Side-chain changes in a minibinder against a RelE/ParE family toxin

A tyrosine, able to offer both an aromatic face and a hydrogen-bonding hydroxyl, sat in the last helix of the target, a RelE/ParE family toxin from a type II toxin-antitoxin system. The surface around it mixed nonpolar side chains with many arginines and a few acidic residues.

Target sequence: MTYTVLLPPKAAHSIDKIGEPMRTRIKERLAELKEDPEKKGSRLRHTEFWRLRIGDYRAIYELKRERRQVIVLYVGHRRNVYDDFSRIL

Starting binder sequence: SEYERTLNELVEGLQEFERLSGVNVRSIVFFVGFLLDGDDPPSNEQRLIIRIIGRRVRRAYNRARGSNRRISRVYRRMRRLLRRLLRLVQ

Modelled complex:
Amino acid sequence: MTYTVLLPPKAAHSIDKIGEPMRTRIKERLAELKEDPEKKGSRLRHTEFWRLRIGDYRAIYELKRERRQVIVLYVGHRRNVYDDFSRIL
Amino acid sequence: SEYERTLNELVEGLQEFERLSGVNVRSIVFFVGFLLDGDDPPSNEQRLIIRIIGRRVRRAYNRARGSNRRISRVYRRMRRLLRRLLRLVQ
């Protein structure tokens, strides 16, 4: 029923660089993924990745239903997130 | 919509390109996914993603082994689809 939200080091560091009050808002929105992550975010078609919109920020995550895990891959401003994510792929 | 149909045609082109060339296109398909969600992202965000796709398609074509008329034809089709996408998000 409840999911575990995992923040690997790169994702955690990306959040720590964001100033308040947005950092707190992002953490609160990510915590909501513990409940109904499929309703909170949107699945990117043709992929296993999901996107959560948080104001001008985006969180990209994977959903592992068998393990009840949400793995946050990256958090970034919408202006930069796609270029930044492209370097991780 | 014409936008969604064009994106779906682009995915079909990417899959055919991979079959013909053996070059992995999974990362490129991931970026197309960012354009297909139900949000209405601003056109400048869409343009950024489309340009990333274009650069990666060109790199994938450059990695394709040998000159092959089928691979070149699929590549030119994908370039036309990318130009159409940029026009549609203006």

Nothing here was measured in an experiment: all structures and effects on binding were computed. The starting design, a helical minibinder of 90 residues, could not be placed reliably on the target. Each variant was made from the best design so far, called the parent, and compared with it. All changes were in the binder.

1. N44F and E45I, both in the third helix, left predicted affinity about the same. They replaced an amide and an acid with nonpolar side chains, an exchange that generally helps only if the new groups become buried. Neither parent nor variant had a dependable position on the target, so contacts could not explain the result. The starting design remained the parent.

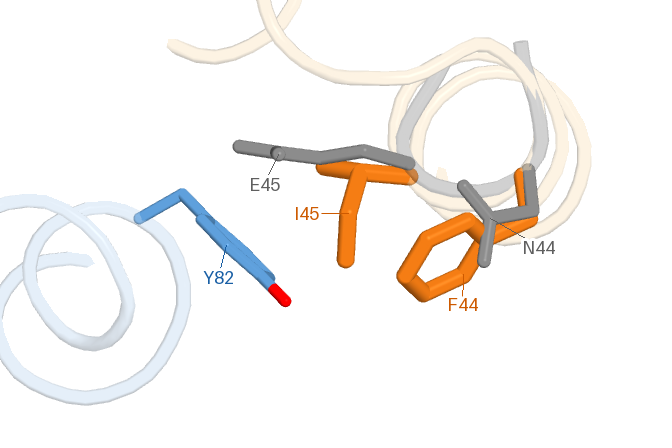
Binder changes E45I and N44F with target Y82, the old binder laid onto the new pose, with old side chains in gray, new ones in orange and the target residue in blue. Here and below, any dashes link polar atoms that lie close in one sampled model; only those that persist from model to model count as bonds in the text.

2. With F34H in the second helix and E45Q in the third, the modelled interaction was essentially unchanged. Binder H34 rested against target Y82, while binder Q45 only grazed target R79. Histidine can pair its ring with a tyrosine, but these contacts brought no clear advantage over the parent, whose own contacts were uncertain. Neither change was kept.

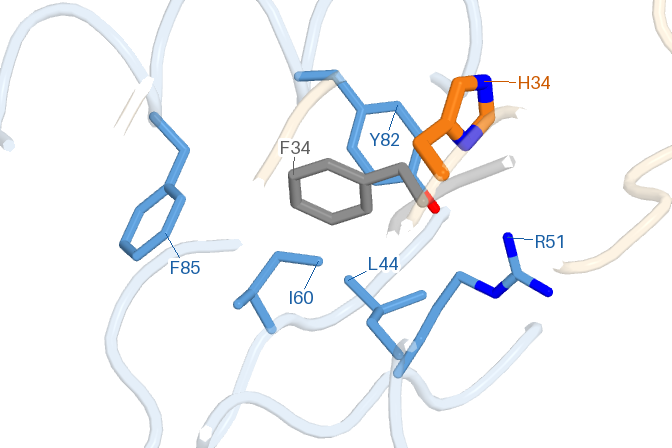
Binder change F34H with target L44, R51, I60, Y82 and F85.

3. F31D, in the second helix, was predicted to destabilize the complex. A large aromatic side chain gave way to a short, charged one. Aspartate is costly to remove from water unless it finds well-placed partners, and it may have lacked them in this parent. That remained an inference, since neither design had a trustworthy binding geometry. The parent stayed as it was.

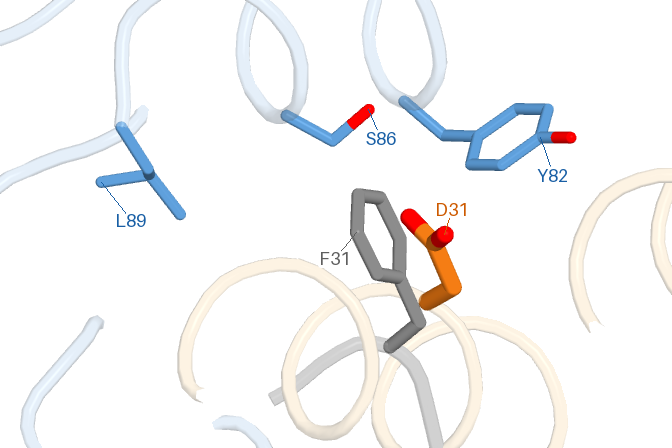
Binder change F31D with target Y82, S86 and L89.

4. For E4R in the first helix together with I49L in the third, predicted affinity was lower. One change reversed a charge, and the other moved the branch point of a nonpolar side chain. Extra positive charge might be unwelcome near an arginine-rich surface, but there were no reliable contacts to support that idea or to separate the changes. Both were dropped.

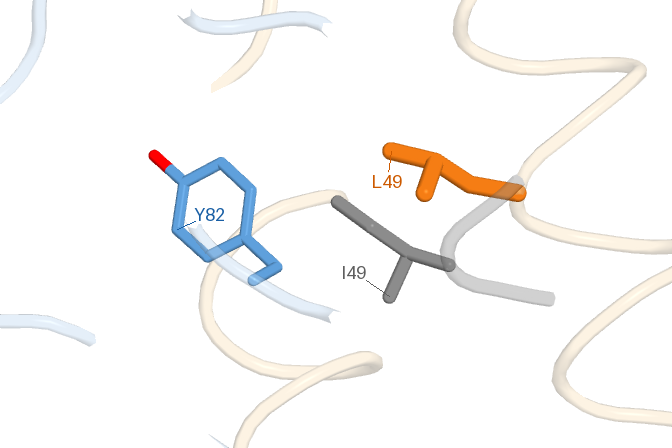
Binder change I49L with target Y82.

5. The predicted effect of E4A was roughly neutral. The new alanine in the first helix made no lasting contact with the target, and the role of the old glutamate could not be read from the unsettled parent. The acid therefore seemed dispensable in this background, although removing it offered no benefit. The parent kept E4.

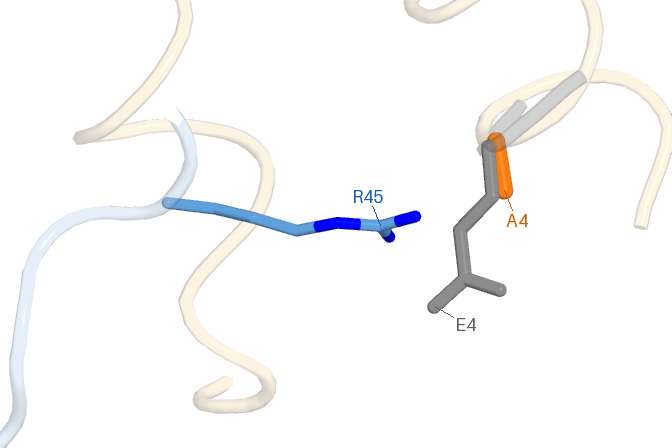
Binder change E4A with target R45.

6. When V11L in the first helix was combined with E45W in the third, the modelled interaction got weaker. Both changes added nonpolar bulk, and the second also removed a negative charge. The binder's placement was uncertain before and after, so the loss could not be traced to a contact or to either change alone. The variant was set aside.

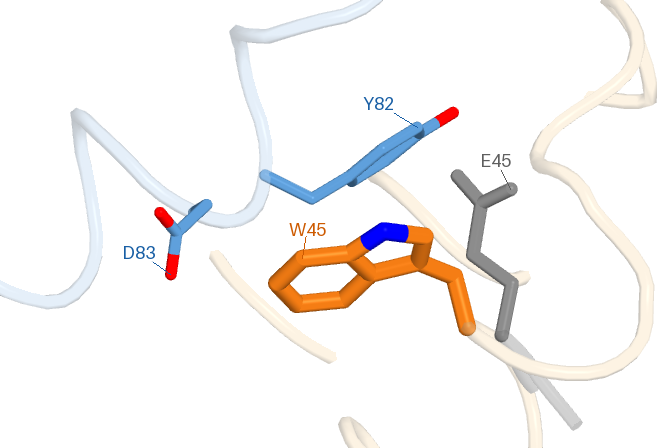
Binder change E45W with target Y82 and D83, the old binder laid onto the new pose.

7. V11Q lowered predicted affinity. A compact nonpolar side chain in the first helix became a longer, polar one, again without a dependable model of the interface. Both this variant and the previous one had enlarged position 11, which might indicate a preference for a small side chain, though only this one tested the position alone. V11 was retained.

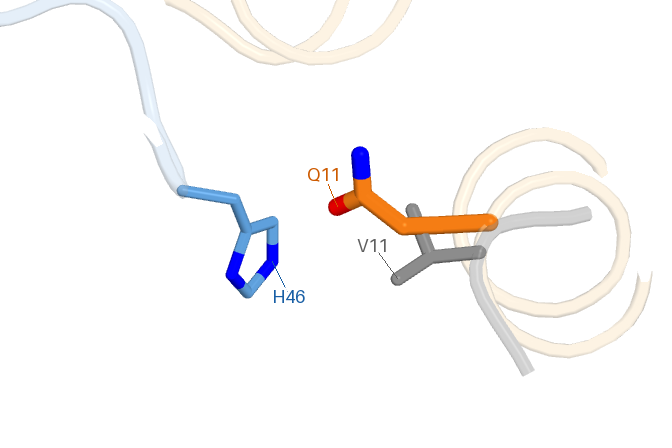
Binder change V11Q with target H46.

8. R55M, in the third helix, made no appreciable difference to predicted affinity. Methionine preserved a long, flexible side chain while removing the positive charge. No contacts could be assigned with confidence to either residue, and the result suggested only that this charge mattered little here. The starting design was still the parent.

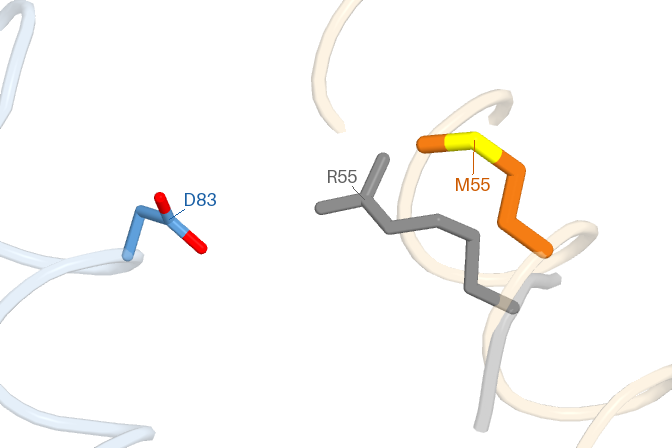
Binder change R55M with target D83.

9. V29L and F34W, both in the second helix, were predicted to stabilize the complex. Where the parent had lacked a clear position, the variant laid W34 against target L44, R51, R58, I60 and V81. Binder L29 only brushed target H46 and T47. Tryptophan's broad ring system can cover both nonpolar residues and the long stems of arginines, which suited this mixed patch. The contacts pointed to W34 as the likelier contributor, but the changes were not tested separately. Both were carried forward in the new parent.

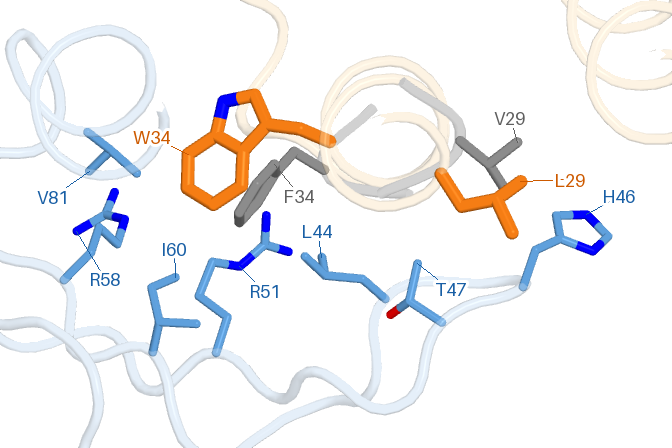
Binder changes F34W and V29L with target L44, H46, T47, R51, R58, I60 and V81.

10. R26A, in the second helix, had a negative predicted effect. Binder R26 had formed salt bridges with target E48 and E62 while lying against target F49, whereas alanine kept no consistent contact. Other interactions disappeared too: binder F30 left target I60, binder E45 left target Y82, and binder R56 lost its hydrogen bond to the backbone of target S86. The arginine probably helped to orient the whole binder as well as matching the acidic patch, and it stayed in the parent.

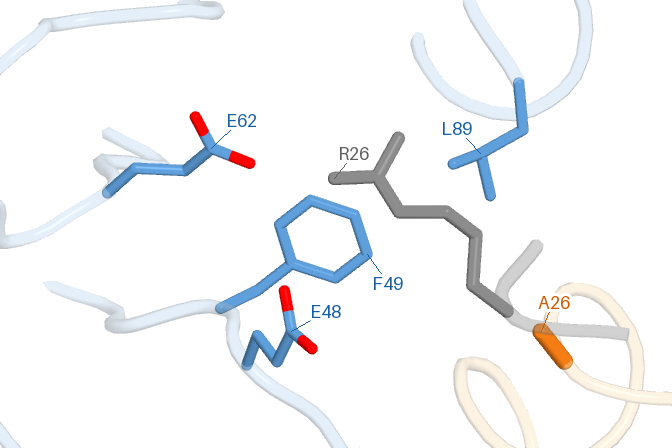
Binder change R26A with target E48, F49, E62 and L89.

11. F31D, now made in the parent carrying L29 and W34, gave much higher predicted affinity. Binder F31 had leaned on target Y82 and S86. D31 formed hydrogen bonds to both and still nestled against the tyrosine, in keeping with a carboxylate's ability to accept bonds from hydroxyl groups. Elsewhere, binder N8 gained a hydrogen bond to target H46, binder F30 exchanged target I60 for Y82 and S86, and binder W34 lost contact with target R51 and I60. The same change had been unfavorable in variant 3, so its value depended on the surrounding sequence. Plausibly, the aspartate could benefit from its partners only once the helix was seated beside them. This variant became the parent.

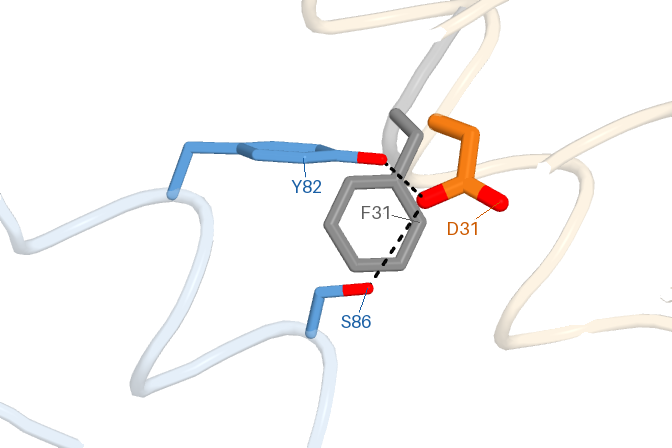
Binder change F31D with target Y82 and S86.

12. After F30M, in the second helix, the modelled interaction got far weaker. Binder F30 had sat among target L44, F49, Y82, F85, S86 and L89, a largely nonpolar cluster rich in aromatic rings. With methionine there, the binder could no longer be positioned with confidence. Since methionine is also nonpolar, the site seemed to need the flat, rigid shape of the ring as well. F30 was kept.

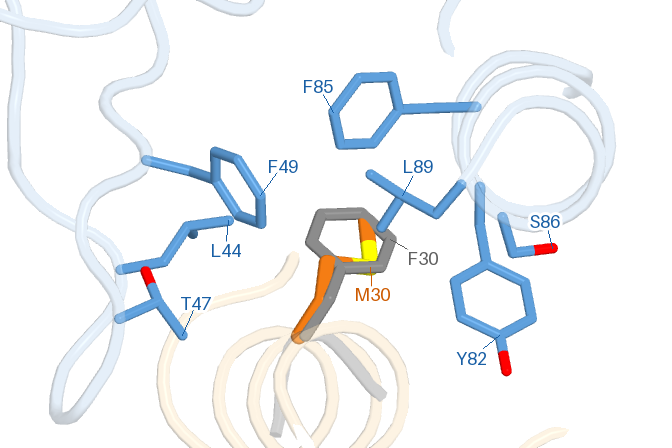
Binder change F30M with target L44, T47, F49, Y82, F85, S86 and L89.

13. Pairing F30M with R56A in the third helix was predicted to destabilize the complex severely. Besides the ring at position 30, this removed an arginine that had hydrogen-bonded to both the backbone and the side chain of target S86. No reliable binding arrangement remained. Because F30M alone had already caused a large loss, the result said little about R56 itself. Neither change was adopted.

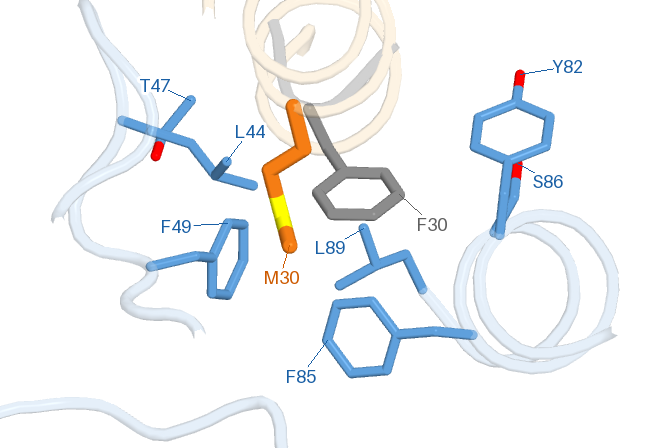
Binder change F30M with target L44, T47, F49, Y82, F85, S86 and L89, the variant laid onto the earlier design's pose.

14. With V11I and R26N, predicted affinity was far lower. In the parent, V11 had touched target H46, and R26 had lain along target E48 and F49 while forming salt bridges to E48 and E62. The variant's contacts were too uncertain to read. Asparagine has neither the reach nor the charge of arginine, so the loss was consistent with R26A, although the larger residue at position 11 may also have contributed. The parent was unchanged.

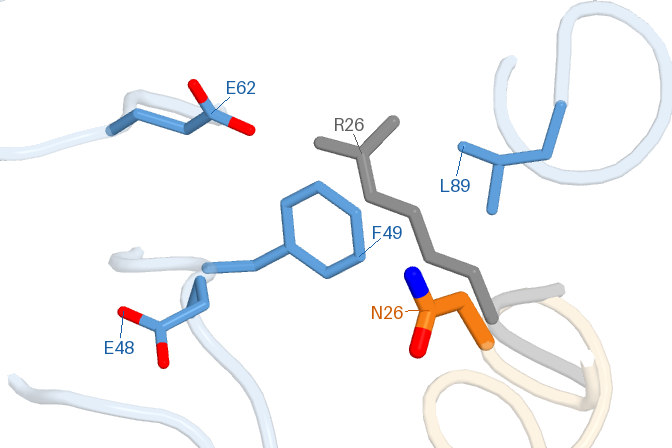
Binder change R26N with target E48, F49, E62 and L89.

15. The predicted effect of W34F in the second helix, with G38D in the following loop, was strongly negative. Binder W34 had covered target L44, V81 and Y82, and the backbone of binder G38 had hydrogen-bonded to target R51. The variant had no well-defined place on the target. Phenylalanine offered less surface, and aspartate may have disfavored a backbone turn that glycine allowed. Either or both could have been responsible, so W34 and G38 stayed.

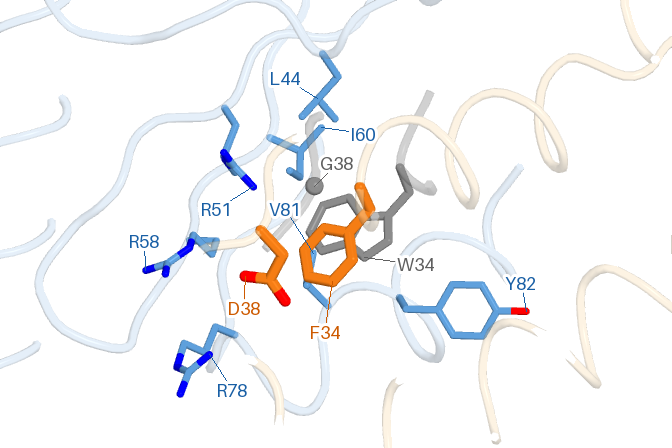
Binder changes W34F and G38D with target L44, R51, R58, I60, R78, V81 and Y82.

16. S27R in the second helix and L48R in the third made the modelled interaction stronger. Binder S27 had simply touched target L89. R27 lay against target S86 and L89 and hydrogen-bonded to the backbone of S86, R87 and L89. Binder L48 had made no persistent contact, whereas R48 formed a salt bridge with target D83. Arginine's length and hydrogen-bond donors likely suited both the exposed backbone at the target's C-terminus and the nearby acid, but the share of each change was unknown. Both were kept.

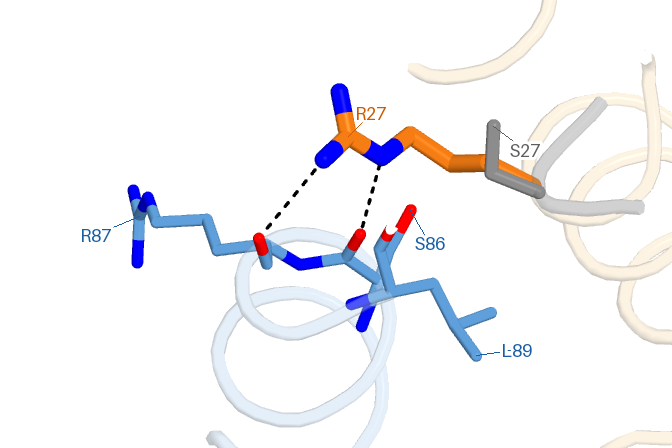
Binder change S27R with target S86, R87 and L89.

Variant 16 was the best design overall, carrying S27R, V29L, F31D, W34 in place of F34, and L48R. Its predicted affinity was far higher than that of the starting design, and its interface was modelled with confidence.

Final binder sequence: SEYERTLNELVEGLQEFERLSGVNVRRILFDVGWLLDGDDPPSNEQRRIIRIIGRRVRRAYNRARGSNRRISRVYRRMRRLLRRLLRLVQ

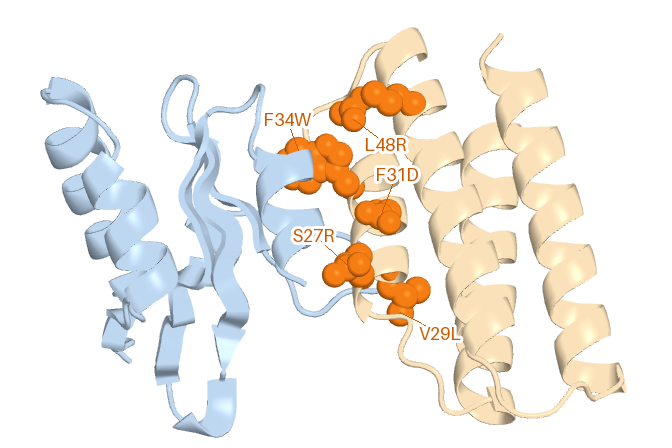
The whole final complex, with the target in pale blue, the binder in pale orange and the side chains that differ from the start as orange spheres.

The predictions favored a binder whose second helix carried the core of the interface. That meant phenylalanine at position 30 for the cluster around target F49, Y82 and F85, and tryptophan at 34 over target L44, V81 and Y82. Beside these rings, a short acid at 31 matched target Y82 and S86, though it helped only in the parent that already had L29 and W34.

Around that core, the models favored side chains matched to local charge and polarity: arginine at binder position 26 for target E48 and E62, and arginines at 27 and 48, tested together, for the C-terminal backbone and D83. In the final model, binder E4 and D37 paired with target R45, and binder D39 with target R53, R58 and R78, while binder N8 and V11 met target H46 and binder I49 met target Y82. The individual worth of these outer contacts was not established. The predictions argued against a flexible replacement for F30, a short neutral residue at 26, and shrinking W34 while replacing G38, and more tentatively against enlarging V11.